Interviewer: The target is the bacterial small ribosomal subunit protein uS8: MSMQDPIADMLTRIRNAQQVGKTSVTMPSSKLKKSIAGVLKEEGYVGEFSVNDAAKAELTVELKYFEGKPVIAELDRVSRPGLRSYVGKDELPSVRGGLGIAIVSTSKGVMTDRAARAAGVGGEILCTVF

The starting nanobody, numbered sequentially along its chain, is: EVQLVESGGGLVQPGGSLRLSCAASGFSDFGKSIIHWVRRAPGKGEELVARLRIPLGSTYYADSVKGRFTISADISKNTAYLQMNSLRVEDTAVYYCARISWDDLHSPDYDDKVHWGQGTLVTVSS

Predicted structure:
């Protein structure tokens, strides 16, 4: 497995877990993954998340479903190590007219496109969610 | 055909309250709706204010409105609401509701299944 894009790995683990209807997904923890999980929870896409006390800390994220379909309908990697996607505050995307989100890594932290716009910062677009 | 009609906007002083309504017609599955309230202030982009996933009973709010705004729905009336309390000047915007059915959320053409209202203006001013 390539370790060049840990965020792509996170998103793939979530997508794969959703395809088989798992109640949670576990992955190696990192500050960036925790931040992404936090935004996903705040926006109502996932349930609770936690990090265990193990020497190799693991992040577990609770997945949400209704009638056998996952709450997350679309989860796309935008920026990657070989093709980063940075935008200024005036170039932040609007996902589905504001109905979805872009998760942006900014100088003020990881946040949604609308939070970044409100804070007056741009950044690297990590992924989009709908 | 599905229609969404917003109402309840108007002029209000800071600290006041308004209740916006989003009346839906022309579909049979309102109880499977995901309802969004999106606002656009002059010179700014869209901001998702609140989302209600009716099938799950779950609600989500932007940080800027948490504790002040409440989204709800009355399935029997095919209507969603946004109760806005402790209004501030920065809440001035056109407020739009948008709806997609849970059944359409995972289809390849879901963009064509999102319906938007015309918007209702909220002005918070002394």

Designer: All structures and binding effects here are computed estimates, with no experiment behind them.

Interviewer: What happens with glycine in place of Pro55, in the binder's CDR2?

Designer: It is predicted to be neutral. Proline rests against the target's Phe66, which glycine hardly reaches. Elsewhere, binder Tyr60 gains contact with target Arg114, while binder Trp102 loses its packing against target Lys69 and Pro70. These shifts may offset one another, and the starting design stays.

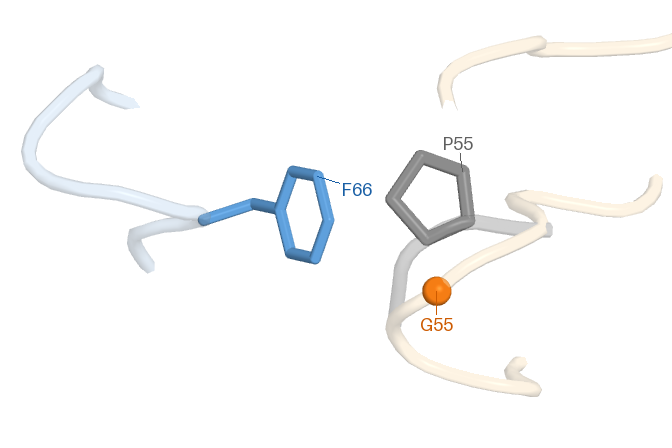
Glycine in place of Pro55 near target Phe66, with the old side chain gray, the new residue orange and the target blue. The close-ups each come from a single predicted structure, whose polar contacts are dashed; only those that persist from model to model count as bonds in the text.

Interviewer: What about valine in place of Leu56 in CDR2, with phenylalanine in place of Trp102 and glycine in place of His106 in CDR3?

Designer: Computed binding goes down sharply. Leu56 and Trp102 both lie against the target's Phe66, and Trp102 and His106 hydrogen-bond to the backbone of the same target loop. Smaller side chains probably cover that loop less well, but the variant has no reliable bound arrangement, and no single mutation can be blamed.

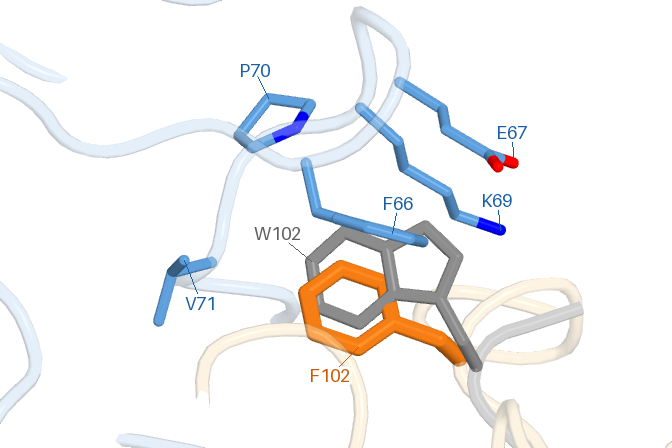
Phenylalanine in place of Trp102, with target Phe66, Glu67, Lys69, Pro70 and Val71.

Interviewer: And aspartate in place of Tyr110, in CDR3?

Designer: That is predicted to be harmless, though it is not kept. Tyrosine hydrogen-bonds to the target's Glu74 and Arg96 and leans against Arg96 and Phe130. Aspartate holds no lasting contact. A new salt bridge between binder Arg51 and target Glu43 may make up for the loss.

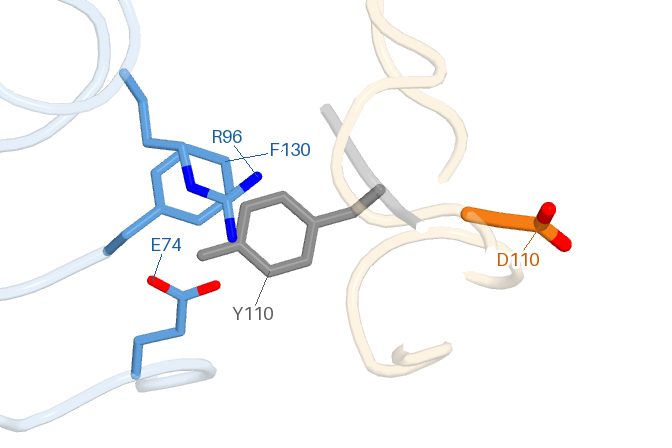
Aspartate in place of Tyr110, with target Glu74, Arg96 and Phe130.

Interviewer: How does aspartate in place of Leu56 fare?

Designer: It is expected to hurt. Leucine offers a nonpolar surface to the target's Phe66, and a short, charged side chain is probably a poor partner for that ring. The variant's placement is too uncertain to confirm this.

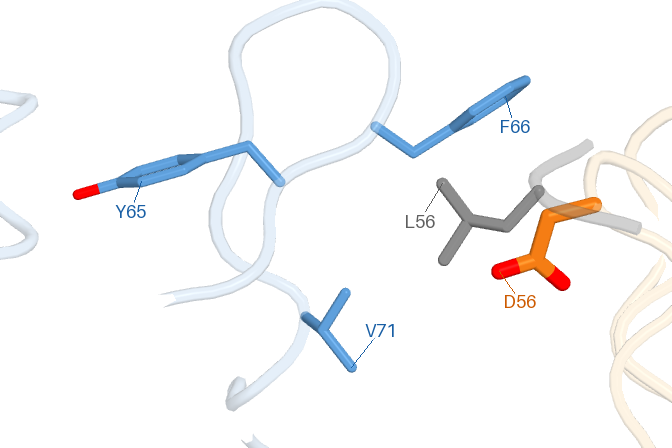
Aspartate in place of Leu56, near target Tyr65, Phe66 and Val71.

Interviewer: What does serine in place of Asp103 do in CDR3?

Designer: The modelled interface improves, making this the best design so far. Aspartate forms a salt bridge with the target's Lys69 but also sits near the negatively charged Glu67. Serine gives up the bridge and has a backbone hydrogen bond with Lys69 instead. In this setting, relief from repulsion seems to outweigh the lost charge pair.

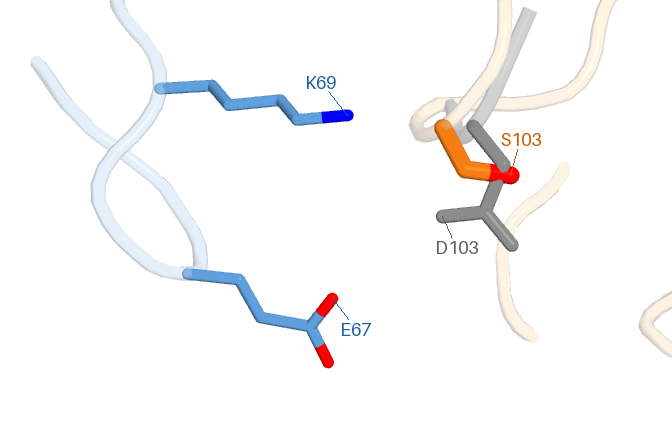
Serine in place of Asp103, beside target Glu67 and Lys69.

Interviewer: With Ser103 carried forward, what about threonine in place of Pro55, asparagine in place of Leu56 and methionine in place of Trp102?

Designer: Together they are predicted to be very harmful. The original residues all touch the target's Phe66. Polar side chains and a flexible methionine plausibly break up this nonpolar cluster, although there is no trustworthy model of the complex and their effects cannot be separated.

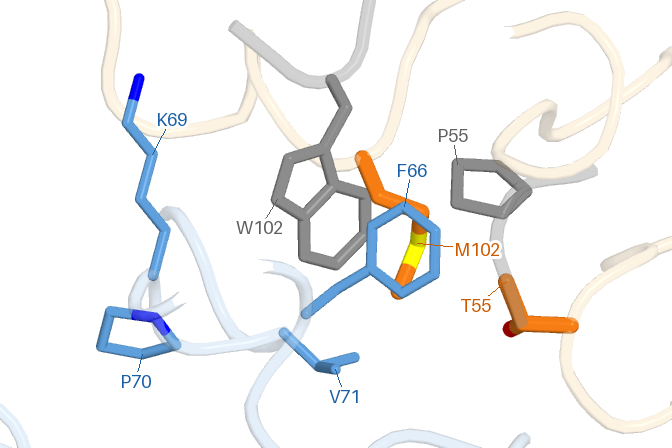
Methionine in place of Trp102 and threonine in place of Pro55, with target Phe66, Lys69, Pro70 and Val71.

Interviewer: And isoleucine in place of Trp102, alone?

Designer: Computed binding falls steeply. Tryptophan lies against the target's Phe66 and Val71 and hydrogen-bonds to the Phe66 backbone, whereas the variant finds no convincing position. Isoleucine is hydrophobic too, so the position appears to need more, perhaps the broad indole ring or its hydrogen-bond donor.

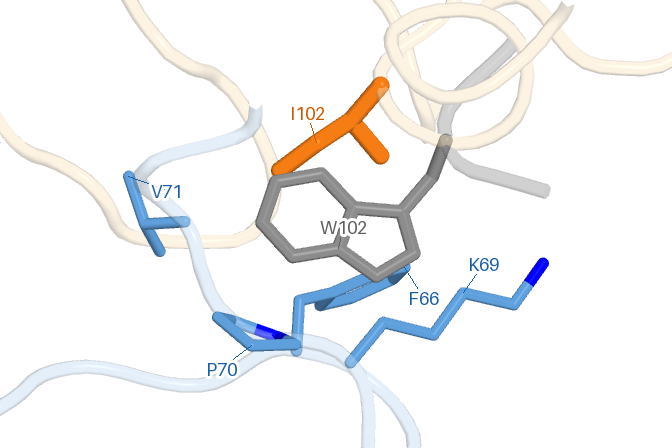
Isoleucine in place of Trp102, with target Phe66, Lys69, Pro70 and Val71.

Interviewer: What comes of phenylalanine in place of Tyr110?

Designer: It is predicted to be deleterious. The ring still meets the target's Arg96 and Phe130, but the hydrogen bonds to Glu74 and Arg96 go with the hydroxyl. Since aspartate is tolerated in the starting design, those bonds are not always needed. A wholly nonpolar group may simply sit poorly beside these charged residues.

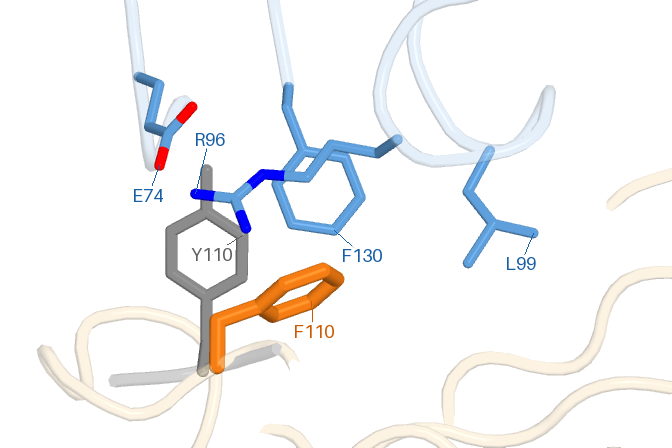
Phenylalanine in place of Tyr110, among target Glu74, Arg96, Leu99 and Phe130.

Interviewer: How about methionine in place of Arg53, in CDR2?

Designer: The modelled interface deteriorates badly. In the best design so far, arginine hydrogen-bonds to the backbone of the target's Gly44. Methionine's side chain cannot donate such a bond, which may be why the variant has no dependable fit.

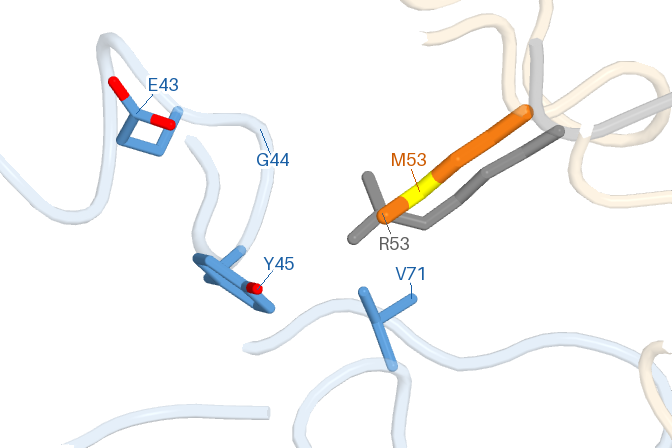
Methionine in place of Arg53, near target Glu43, Gly44, Tyr45 and Val71.

Interviewer: What does glycine in place of Pro55 do now that Ser103 is present?

Designer: Here it is expected to hurt. Contact with the target's Phe66 again nearly vanishes, and new packing between binder Lys32 and target Glu67 apparently does not compensate. The contacts do not settle why the same mutation is neutral in the starting design.

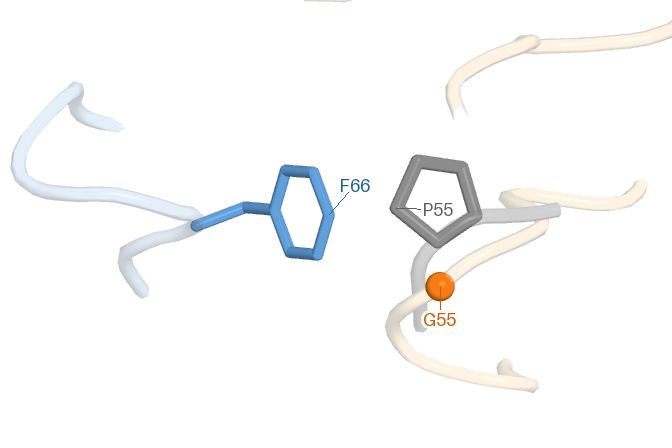
Glycine in place of Pro55, beside target Phe66.

Interviewer: Take histidine in place of Lys32 in CDR1, with valine in place of Ala98 and lysine in place of Tyr110 in CDR3. What follows?

Designer: The set is predicted to be neutral and is not carried forward. Histidine trades a salt bridge with the target's Glu67 for a hydrogen bond, and valine touches target Leu99 as alanine does. Lysine keeps the packing against target Arg96 and Phe130 and pairs with Glu74, but brings positive charge near Arg96. In the framework, binder Glu46 loses its hydrogen bond to target Ser94, and binder Trp116 its contact with Leu99. Gains and losses may cancel.

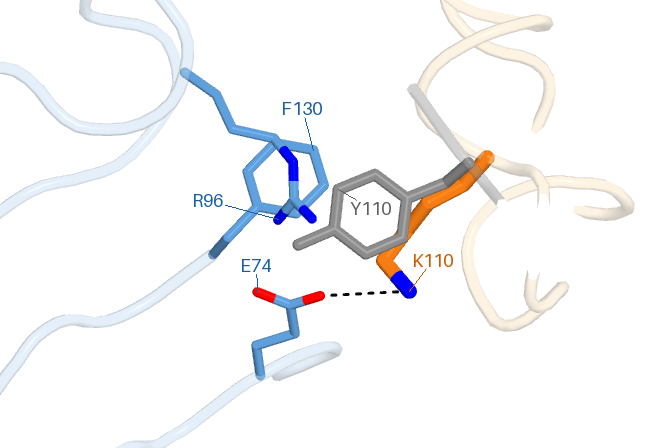
Lysine in place of Tyr110, with target Glu74, Arg96 and Phe130.

Interviewer: And lysine in place of Leu56, proline in place of Trp102 and arginine in place of Tyr110?

Designer: Computed binding goes far down. The mutations remove side chains that meet the target's Phe66 and Val71, along with the tyrosine linking target Glu74 and Arg96. The new contacts cannot be read with confidence. Losing tryptophan is a likely contributor, given the isoleucine variant, but the others may add to the damage.

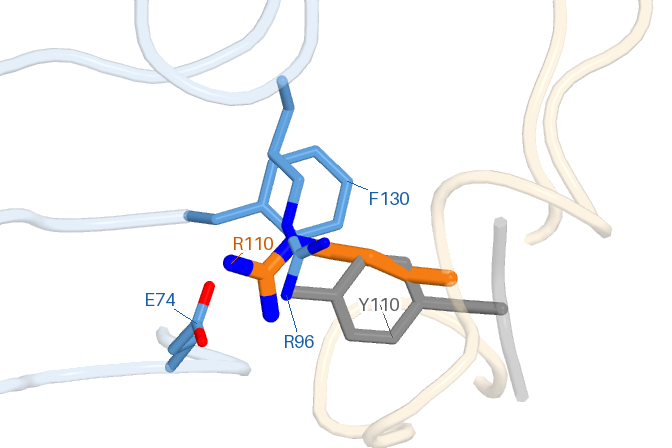
Arginine in place of Tyr110, overlaid on the earlier design's pose, with target Glu74, Arg96 and Phe130.

Interviewer: What about glycine in place of Pro55 together with two CDR3 mutations, glutamate in place of Asp111 and isoleucine in place of Val114?

Designer: This is predicted to be beneficial, and all three join Ser103 in the best design so far. The longer glutamate keeps the salt bridge to the target's Arg96 and also packs against it. Isoleucine retains valine's contact with target Leu99 and extends to Phe130. Glycine only grazes target Phe66, and Ser103 loses its backbone hydrogen bond with target Lys69. The added CDR3 packing plausibly explains the gain, though neither mutation there is seen alone.

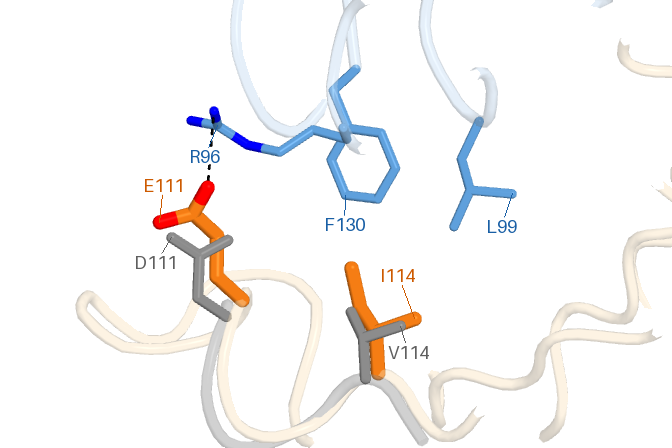
Isoleucine in place of Val114 and glutamate in place of Asp111, with target Arg96, Leu99 and Phe130.

Interviewer: On that design, what does aspartate in place of Ser103 do?

Designer: Computed binding goes up greatly, and this becomes the best design so far. Serine scarcely reaches the target's Lys69, while aspartate restores the salt bridge, now without the close approach to target Glu67. The gain comes even though binder Leu48 and His106 lose packing against target Arg114 and Lys69, respectively. Aspartate seems to pay off when it can reach the lysine while staying clear of the glutamate, which would account for both results at this position.

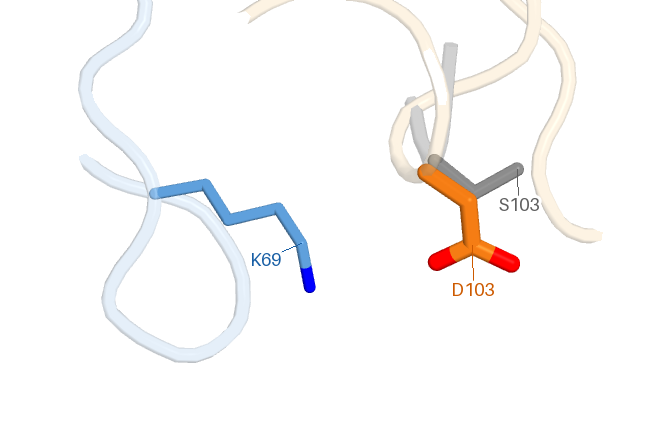
Aspartate in place of Ser103, beside target Lys69.

Interviewer: How do leucine in place of Gly55, isoleucine in place of Trp102 and methionine in place of Ile114 fare?

Designer: They are predicted to be strongly deleterious. The variant gives up tryptophan against the target's Phe66 and Val71 and isoleucine against Leu99 and Phe130, and it adds bulk at binder position 55. No credible complex emerges. The Trp102 mutation is very harmful alone in an earlier design, so it may be enough here.

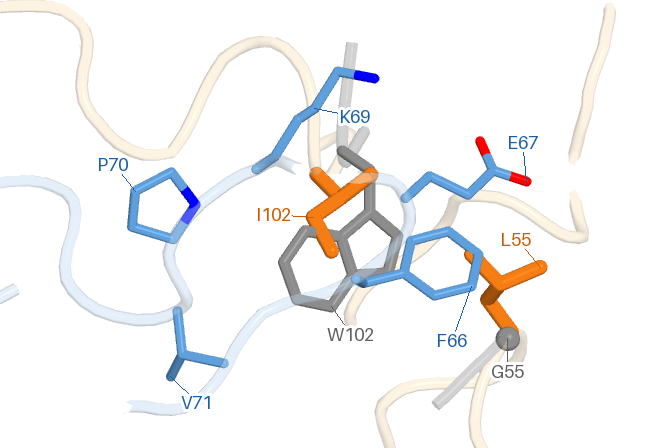
Isoleucine in place of Trp102 and leucine in place of Gly55, overlaid on the earlier design's pose, with target Phe66, Glu67, Lys69, Pro70 and Val71.

Interviewer: And asparagine in place of Gly55, by itself?

Designer: It is expected to hurt a great deal. Glycine makes little contact with the target's Phe66, so lost packing does not explain it, and the variant's binding position is unresolved. A polar side chain may suit the ring poorly or alter the shape of CDR2.

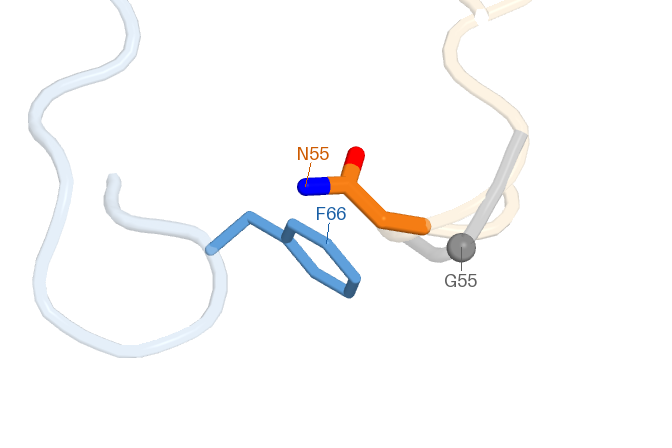
Asparagine in place of Gly55, overlaid on the earlier design's pose, near target Phe66.

Interviewer: What happens with serine in place of Lys32?

Designer: The modelled interface deteriorates severely. Lysine only brushes the target's Glu67 here, serine makes no stable contact, and binder Leu48 regains its packing against target Arg114. These changes do not account for so large a drop. Longer-range attraction between lysine and Glu67 is one possibility.

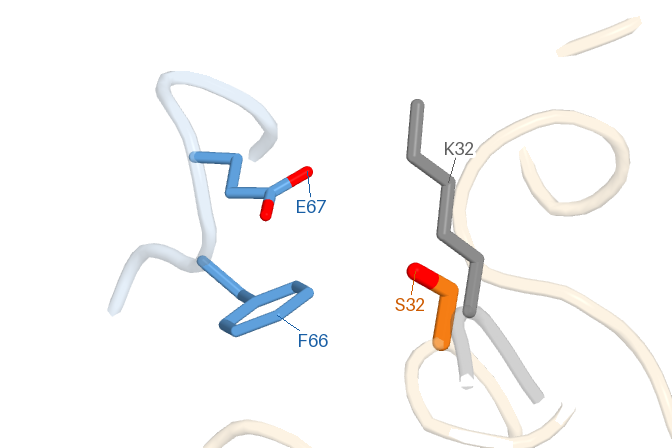
Serine in place of Lys32, near target Phe66 and Glu67.

Interviewer: What about methionine in place of Arg53, proline in place of Gly55 and serine in place of Tyr110?

Designer: The combination is predicted to be very harmful. Methionine still touches the target's Val71 and avoids arginine's like-charge approach to Lys64, but loses the hydrogen bond to Gly44. Serine keeps a hydrogen bond to target Arg96, without tyrosine's packing or its bond to Glu74. Proline meets target Phe66 again, and binder Trp102 regains its bond to that residue's backbone. However, binder Asp103 loses its salt bridge and sits near target Glu67, and binder Ile114 parts from target Phe130. The loss cannot be assigned to any one mutation.

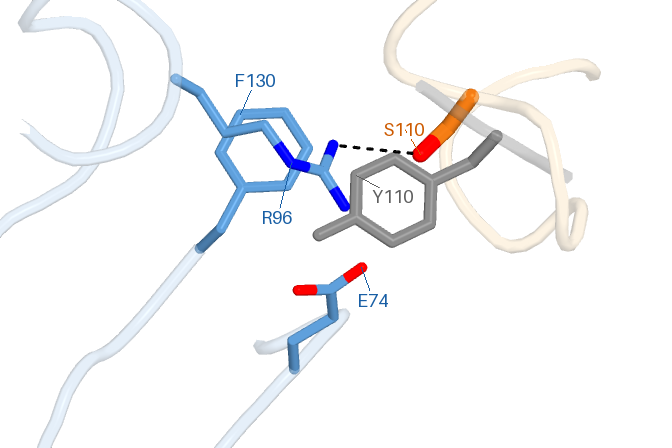
Serine in place of Tyr110, with target Glu74, Arg96 and Phe130.

Interviewer: Which design is best overall?

Designer: The one with glycine in place of Pro55, glutamate in place of Asp111 and isoleucine in place of Val114, with position 103 back at aspartate. Its computed binding is far better than the starting design's, and its interface is modelled with confidence.

Its sequence is: EVQLVESGGGLVQPGGSLRLSCAASGFSDFGKSIIHWVRRAPGKGEELVARLRIGLGSTYYADSVKGRFTISADISKNTAYLQMNSLRVEDTAVYYCARISWDDLHSPDYEDKIHWGQGTLVTVSS

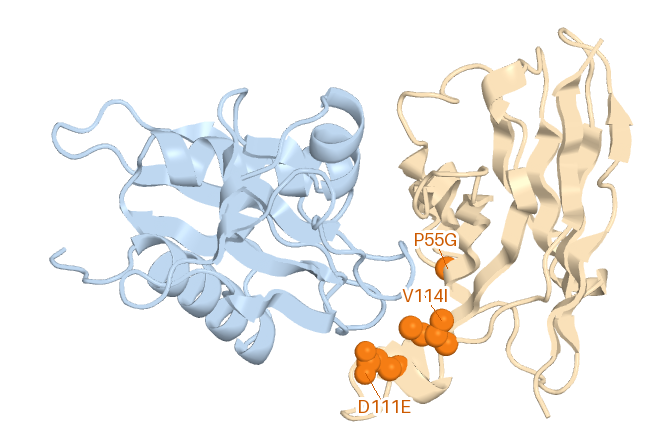
The whole final complex, with the target pale blue, the binder pale orange and side chains that differ from the start as orange spheres.

Interviewer: So what does this target want from a binder?

Designer: The predictions favor covering two patches. At the target loop from Phe66 to Val71, they favor tryptophan at binder position 102, a nonpolar leucine at 56 and lysine at 32, with arginine at 53 reaching the nearby Gly44 backbone. Binder His106 also bonds to the loop, though it is never varied alone. Aspartate at 103 is favored when it pairs with target Lys69 and avoids Glu67. Position 55 takes glycine or proline, depending on the rest of the design.

At the patch around target Arg96, Leu99 and Phe130, they favor glutamate at binder position 111 together with isoleucine at 114, giving a salt bridge beside broader nonpolar packing. Tyrosine at 110 suits this mixed surface, although charged residues are tolerated there in some variants.

They argue against shrinking Trp102, putting methionine at 53, aspartate at 56, asparagine at 55 or serine at 32, and removing only the hydroxyl of Tyr110. Positions 55 and 103 also suggest that a mutation is worth reassessing whenever other parts of the interface change.